Single edits to a minibinder against a cupin type-2 domain-containing protein

The target was a cupin type-2 domain-containing protein, or possibly one domain of it. The site was a patch of strands and adjoining loops that mixed nonpolar and charged side chains.

Target sequence: MSFIDTEKLEKEMFKGAKARFVHSENMTLSLWRFEAGAELPAHSHPHEQMTKLLSGVFELTVGDEVKVMTLSDVAMIPSGVEHKGRAISDCEMLDVFYPVREDYR

Starting design, a 90-residue minibinder: NFLYNKTPEEIFDIVALAFAARMGKLKRAKSRKRKKELLDSDERWVKEQKKQYSKNFKEKIISEEAYEKLQRIFKVMDDIIKDRYKAYGF

Predicted structure:
């Protein structure tokens, strides 16, 4: 039985962005907090990703497609696809990765 | 004034969600002419919001802290609009 207390796991990842990470055998879940104006630099990874906006308004670009996300949106980011973003307001985000993000350990 | 009895967080949400709705409408527009009309309107809307909240700050209707965050929000909106003009070739 595993219950993970994430309260003290938060660390700053880059300017205006903090995250908490939880890893299972095969998956990683990340909980992000972005300050308004924070930018997620363009990057890619072999892990496929689903991103759910939990609060705020966030612009996400996935490959050539851009959307200003709201709480009704889930983004699907296939393996290897470049993505970037910027927080319009303070945001909270849930990311799920497969396979596990060993680089976040 | 619709700001009457609103918390700072409610103000941020109102402004940001209104912008998101505008960007959704812009994204759904099918013609280049229509995208131009909407984007020009969105740019004017952001300018009007900045003017109104600057006035609200000067009149002490909103706090310095709230106004500083709004300025960061508006900066992102400006950048997004600039990027949309460029992406659509206007």
């Amino acid at each position: 039985m595993s219950f993970i207390d994430t309260e003290k796991l938060e660390k700053e990842m880059f300017k205006g962005a903090k995250a908490r990470f939880v890893h299972s055998e095969n998956m990683t879940l990340s909980l992000w907090r972005f300050e308004a104006g924070a930018e997620l630099p363009a990057h890619s990874h072999p892990h496929e990703q689903m991103t759910k906006l939990l609060s705020g308004v966030f612009e996400l670009t996935v490959g050539d497609e851009v959307k200003v996300m709201t709480l009704s949106d889930v983004a699907m980011i296939p393996s290897g696809v470049e993505h970037k973003g910027r927080a319009i307001s303070d945001c909270e985000m849930l990311d799920v990765f497969y396979p596990v993000r060993e680089d976040y350990r | 004034n619709f700001l009457y009895n609103k918390t700072p967080e409610e103000i941020f949400d109102i402004v940001a969600l209104a912008f998101a709705a505008r960007m959704g409408k812009l994204k759904r527009a099918k013609s280049r002419k229509r995208k131009k009309e909407l984007l020009d309107s969105d740019e004017r809307w952001v300018k009007e919001q900045k003017k109104q909240y600057s006035k609200n700050f000067k009149e002490k209707i909103i706090s310095e802290e709230a106004y500083e965050k709004l300025q960061r929000i508006f900066k992102v909106m400006d950048d997004i609009i600039k990027d949309r003009y460029k992406a659509y070739g206007f």

The binder met the site with helices 1 and 3. Each variant carried one edit to the working design, meaning the best design up to that point. All structures and binding outcomes described here were computed, not measured.

1. F19W, in helix 1, was predicted to be very harmful and was set aside. Binder F19 had rested against target I88, whereas the tryptophan variant could not be placed reliably on the target. The larger ring system probably did not fit the space that held the phenyl ring.

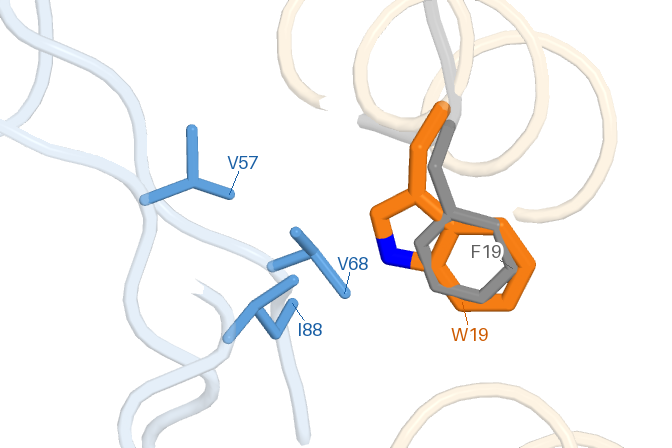
F19W overlaid on the earlier pose near target V57, V68 and I88, with the old side chain in gray, the new one in orange and target residues in blue. The close-ups each come from a single predicted structure, whose polar contacts are dashed; the text follows the consensus of the predictions, so the two can differ.

2. With A20N, also in helix 1, predicted affinity fell sharply. Binder A20 had only grazed target V57, V68 and T70, and no dependable complex emerged with asparagine. A larger, polar side chain may have been hard to bury beside the two valines, so even a position with little contact can be restrictive.

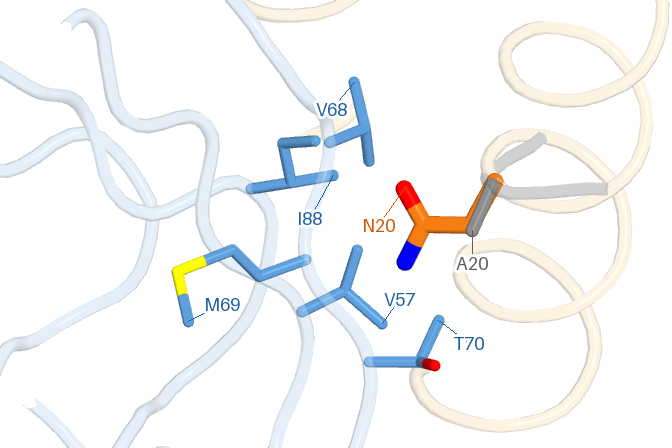
A20N overlaid on the earlier pose near target V57, V68 and T70.

3. The V76K variant, altered in helix 3, was expected to be a much weaker binder. Binder V76 had packed against target R86 and I88, and lysine left the binding mode uncertain. A positive charge was plausibly unwelcome next to both an arginine and a nonpolar side chain.

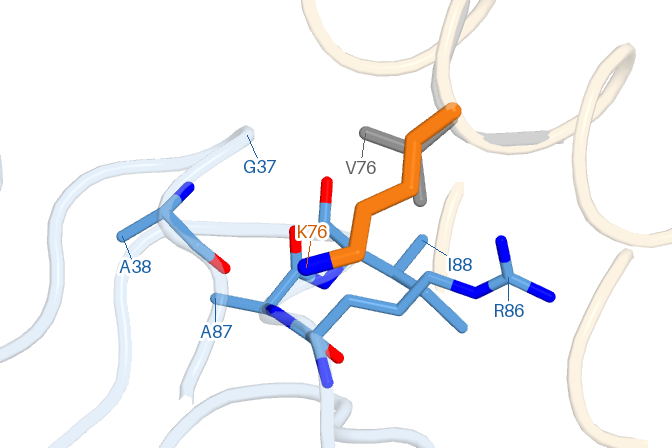
V76K overlaid on the earlier pose near target R86, A87 and I88.

4. R84Y, in helix 3, was predicted to be strongly harmful. Binder R84 had formed a salt bridge with target E59 and lain against target V66, despite the like charge of target R86 nearby. The variant had no trustworthy placement, perhaps because a neutral, rigid ring could not replace the charge pair. The starting design remained the working design.

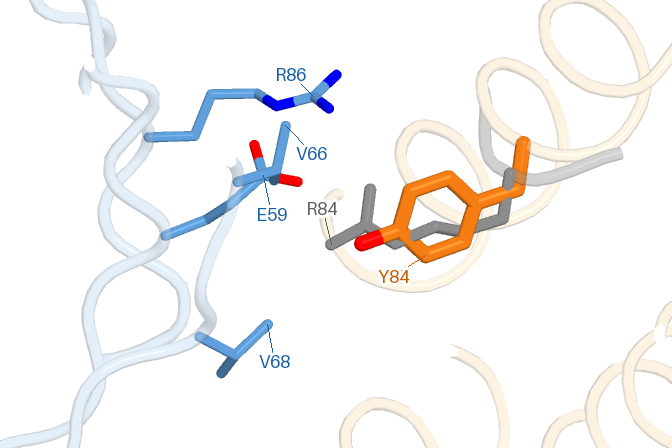
R84Y with target E59, V66, V68 and R86.

5. E9K, in helix 1, raised predicted affinity and was carried forward. Binder E9 had made no consistent contact, and the lysine only brushed target S55, so direct contacts explained little. Reversing the charge may have suited a region that included the acidic target D90.

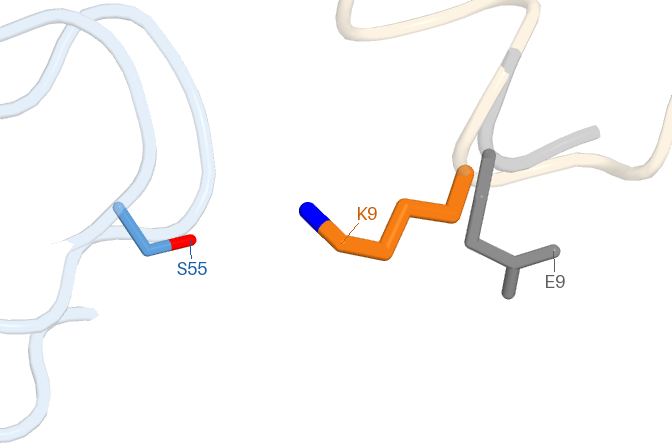
E9K with target S55.

6. I73S, in helix 3, was predicted to be harmless but offered no advantage, and isoleucine stayed. Packing against target I88 gave way to a hydrogen bond with that residue's backbone, while binder R72 gained contact with target A36. The gains and the loss appeared to balance.

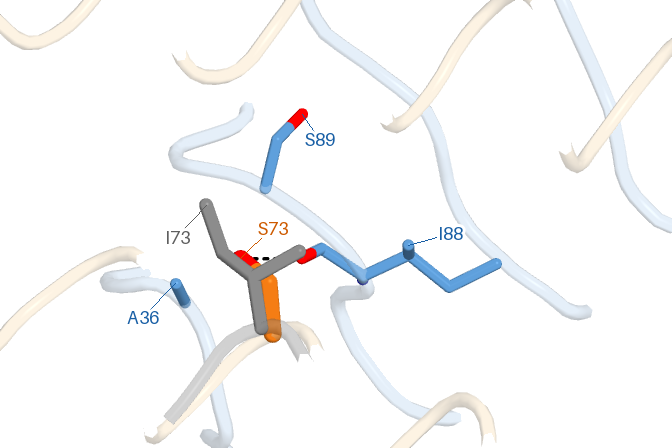
I73S with target A36, I88 and S89.

7. K27V, in helix 1, left predicted affinity about level and was not adopted. Binder K27 had hydrogen-bonded to the backbone of target V66, a residue that the valine scarcely reached. New packing of binder A20 against target V68 and binder I73 against target S89 may have compensated, or the bond may have contributed little.

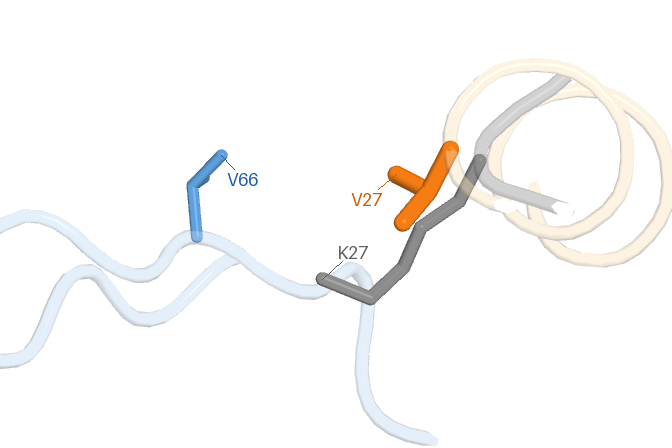
K27V with target V66.

8. For I80M, in helix 3, predicted affinity fell steeply. Binder I80 had touched target E59, R86 and I88, and methionine kept only the first and last. Binder F19 and M77 also lost contact with target I88, as did binder R84 with target V66. The branched isoleucine, which was retained, seemed to support the surrounding packing in a way that flexible methionine could not.

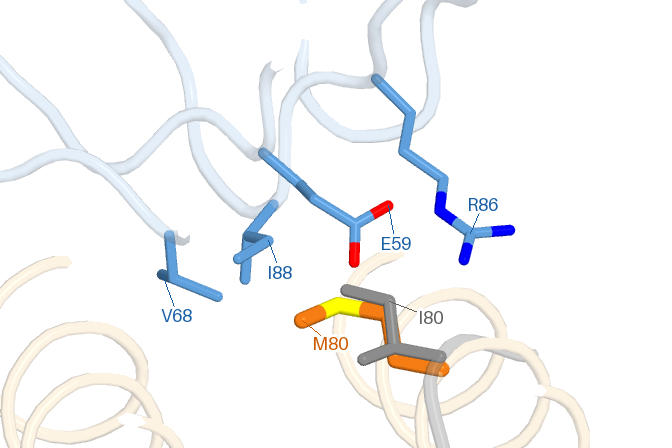
I80M with target E59, V68, R86 and I88.

9. K27Q was predicted to be harmless, with no gain to carry forward. Glutamine preserved the hydrogen bond from helix 1 to the backbone of target V66. Together with the valine variant, this suggested that binder position 27 did not need a positive charge.

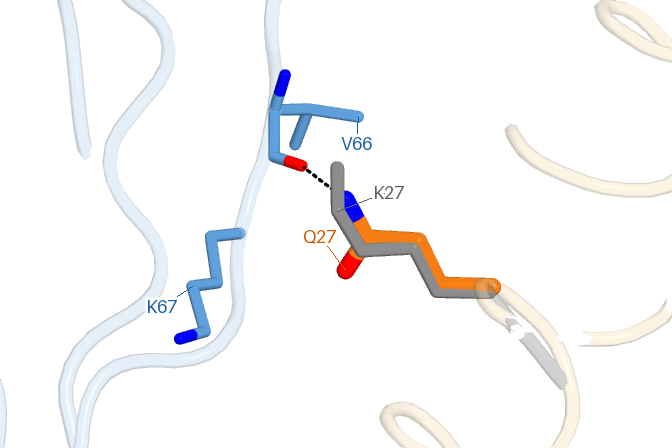
K27Q with target V66 and K67.

10. F12Q, in helix 1, was predicted to be helpful and joined E9K in the working design. Binder F12 had lacked a stable partner, whereas glutamine lay against target D90 and hydrogen-bonded to both its side chain and its backbone. Binder K9 also bonded to that backbone, binder R72 formed a salt bridge with target E35, and binder I73 met target S89. An amide, able to donate and accept hydrogen bonds, probably suited the polar loop around target D90.

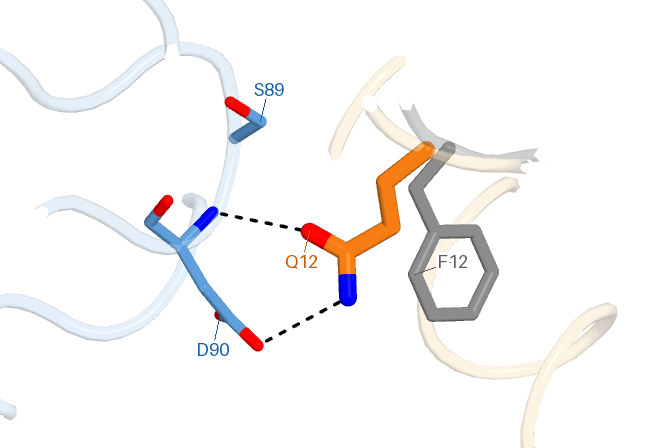
F12Q with target S89 and D90.

11. After R72K, in helix 3, predicted affinity was essentially unchanged, and arginine was kept. The salt bridge with target E35 disappeared, leaving lysine only glancing contacts with target E35 and A36, while binder K69 settled against the latter. That bridge appeared dispensable.

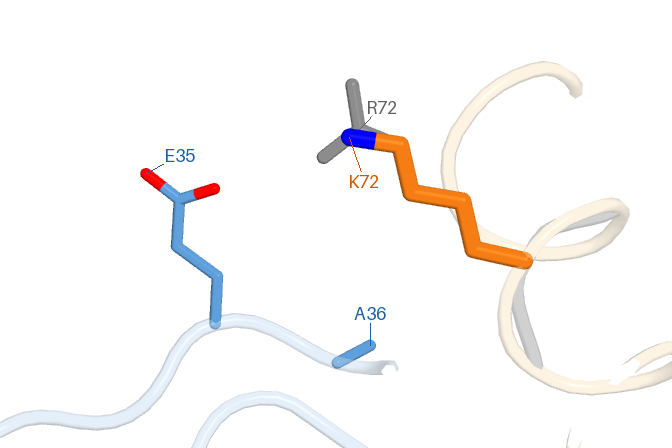
R72K with target E35 and A36.

12. The L17F variant, altered in helix 1, was expected to bind about as well as the working design and did not replace it. Leucine had covered target V57 and T70, and phenylalanine covered target G56 and V57. Binder A20 and K27 gained packing against target V57 and K67, respectively. Either nonpolar side chain seemed adequate here.

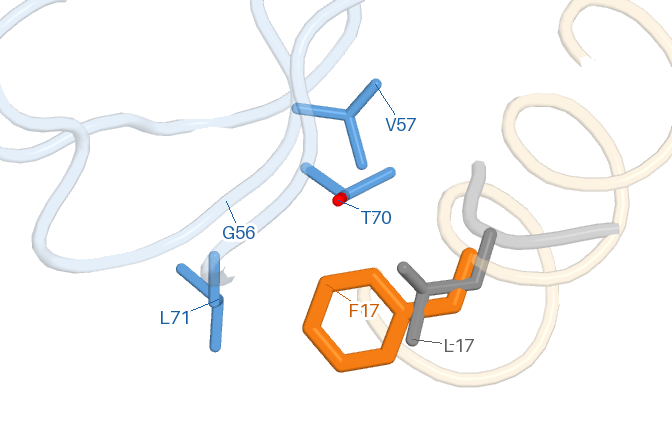
L17F with target G56, V57 and T70.

13. R84D, in helix 3, lowered predicted affinity and was discarded. Aspartate made no lasting contact, giving up the salt bridge with target E59 and the packing against target V66. Contacts also shifted around target S89 and D90, and binder F19 parted from target I88. As with tyrosine, the likely cost was losing a long, positive side chain that could reach target E59.

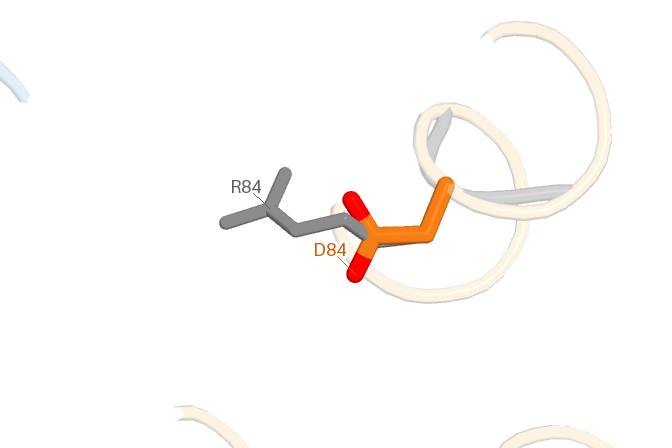
R84D with the old binder overlaid on the new pose and no target residue near enough to be drawn.

14. Q12Y, in helix 1, was expected to give a weaker binder, so glutamine stayed. Tyrosine still hydrogen-bonded to target D90 but lost the backbone bond and the packing there. Binder K9 lost hydrogen bonds to target S55 and the target D90 backbone, and binder L17 left target T70. Added packing by binder A20 and K27 apparently could not offset the disrupted polar network.

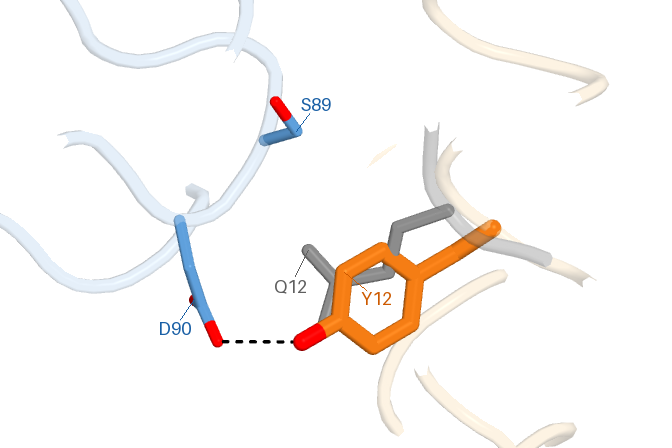
Q12Y with target S89 and D90.

15. D13T, in helix 1, was predicted to be harmful and was not kept. Binder D13 had only skimmed target G56 and S89, and threonine found no regular partner. Although binder Q12 gained contact with target S89, binder K9 lost its bonds to target S55 and the target D90 backbone. The aspartate may have helped position that lysine, one helical turn away.

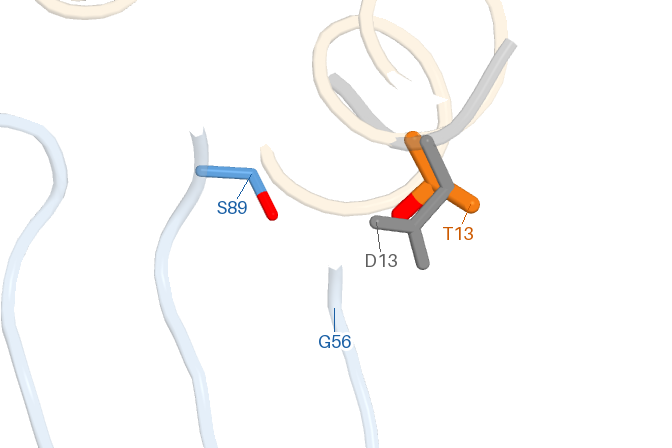
D13T with target G56 and S89.

16. D79N, in helix 3, made little difference to predicted affinity, and the working design stood. Both aspartate and asparagine made only marginal contact with target R86, suggesting that the charge at this position mattered little.

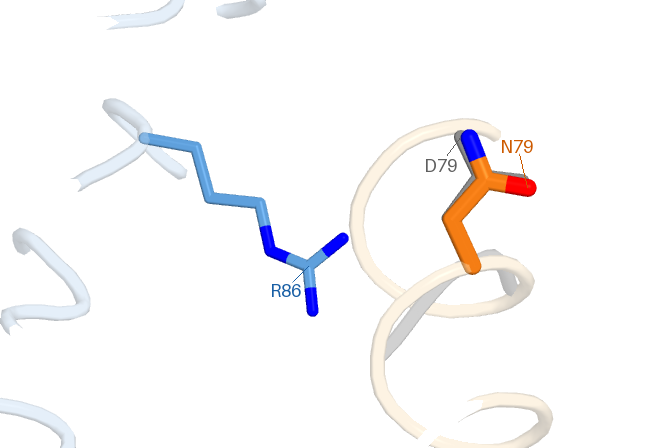
D79N with target R86.

17. I73S, now made in a design carrying F12Q as well as E9K, was predicted to be helpful and was adopted. The helix 3 serine again bonded to the backbone of target I88, replacing packing against target I88 and S89. Binder D13 gained a hydrogen bond to target S89, binder K9 packed against target D90, and binder Q12 shifted its packing from target D90 to S89. Binder K69 lost its packing against target D90, and binder R72 its bridge to target E35. The contrast with variant 6 suggested that the smaller residue paid off only once binder Q12 engaged the same loop.

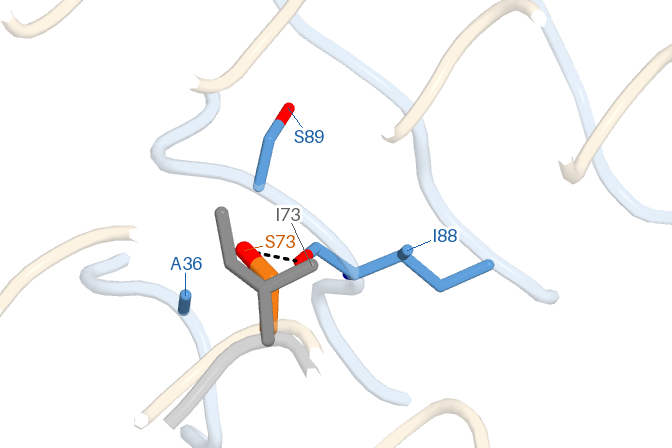
I73S with target A36, I88 and S89.

Variant 17 was the best design overall. It combined E9K, F12Q and I73S and was expected to be a much stronger binder than the starting design.

Final sequence: NFLYNKTPKEIQDIVALAFAARMGKLKRAKSRKRKKELLDSDERWVKEQKKQYSKNFKEKIISEEAYEKLQRSFKVMDDIIKDRYKAYGF

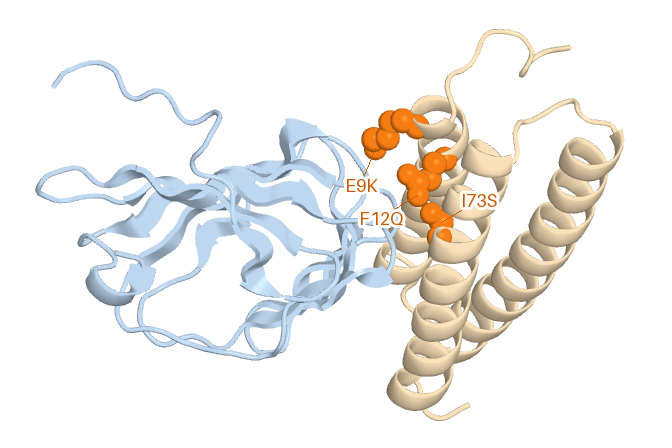
The whole final complex, with the target in pale blue, the binder in pale orange and side chains that differ from the start as orange spheres.

The predictions favored a closely fitted nonpolar center. Binder F19, V76, M77 and I80 surrounded target I88, binder A16 and L17 covered target V57, and binder M23 met target V68, although positions 16, 23 and 77 were never varied. Among the side chains compared, the preferences were phenylalanine at binder position 19, small alanine at 20, and branched aliphatic residues at 76 and 80.

Around that center, the predictions favored polar partners: binder R84 for target E59, and binder K9, Q12 and D13 for the loop carrying target S89 and D90. With Q12 present, serine was preferred at binder position 73, where it bonded to the loop's backbone. Binder positions 17, 27, 72 and 79 tolerated the alternatives tried. The edits to avoid, by these predictions, were those that added bulk, polarity or charge to the center at 19, 20 or 76, put an unbranched chain at 80, removed the long positive side chain at 84, or disturbed the hydrogen bonds around target D90.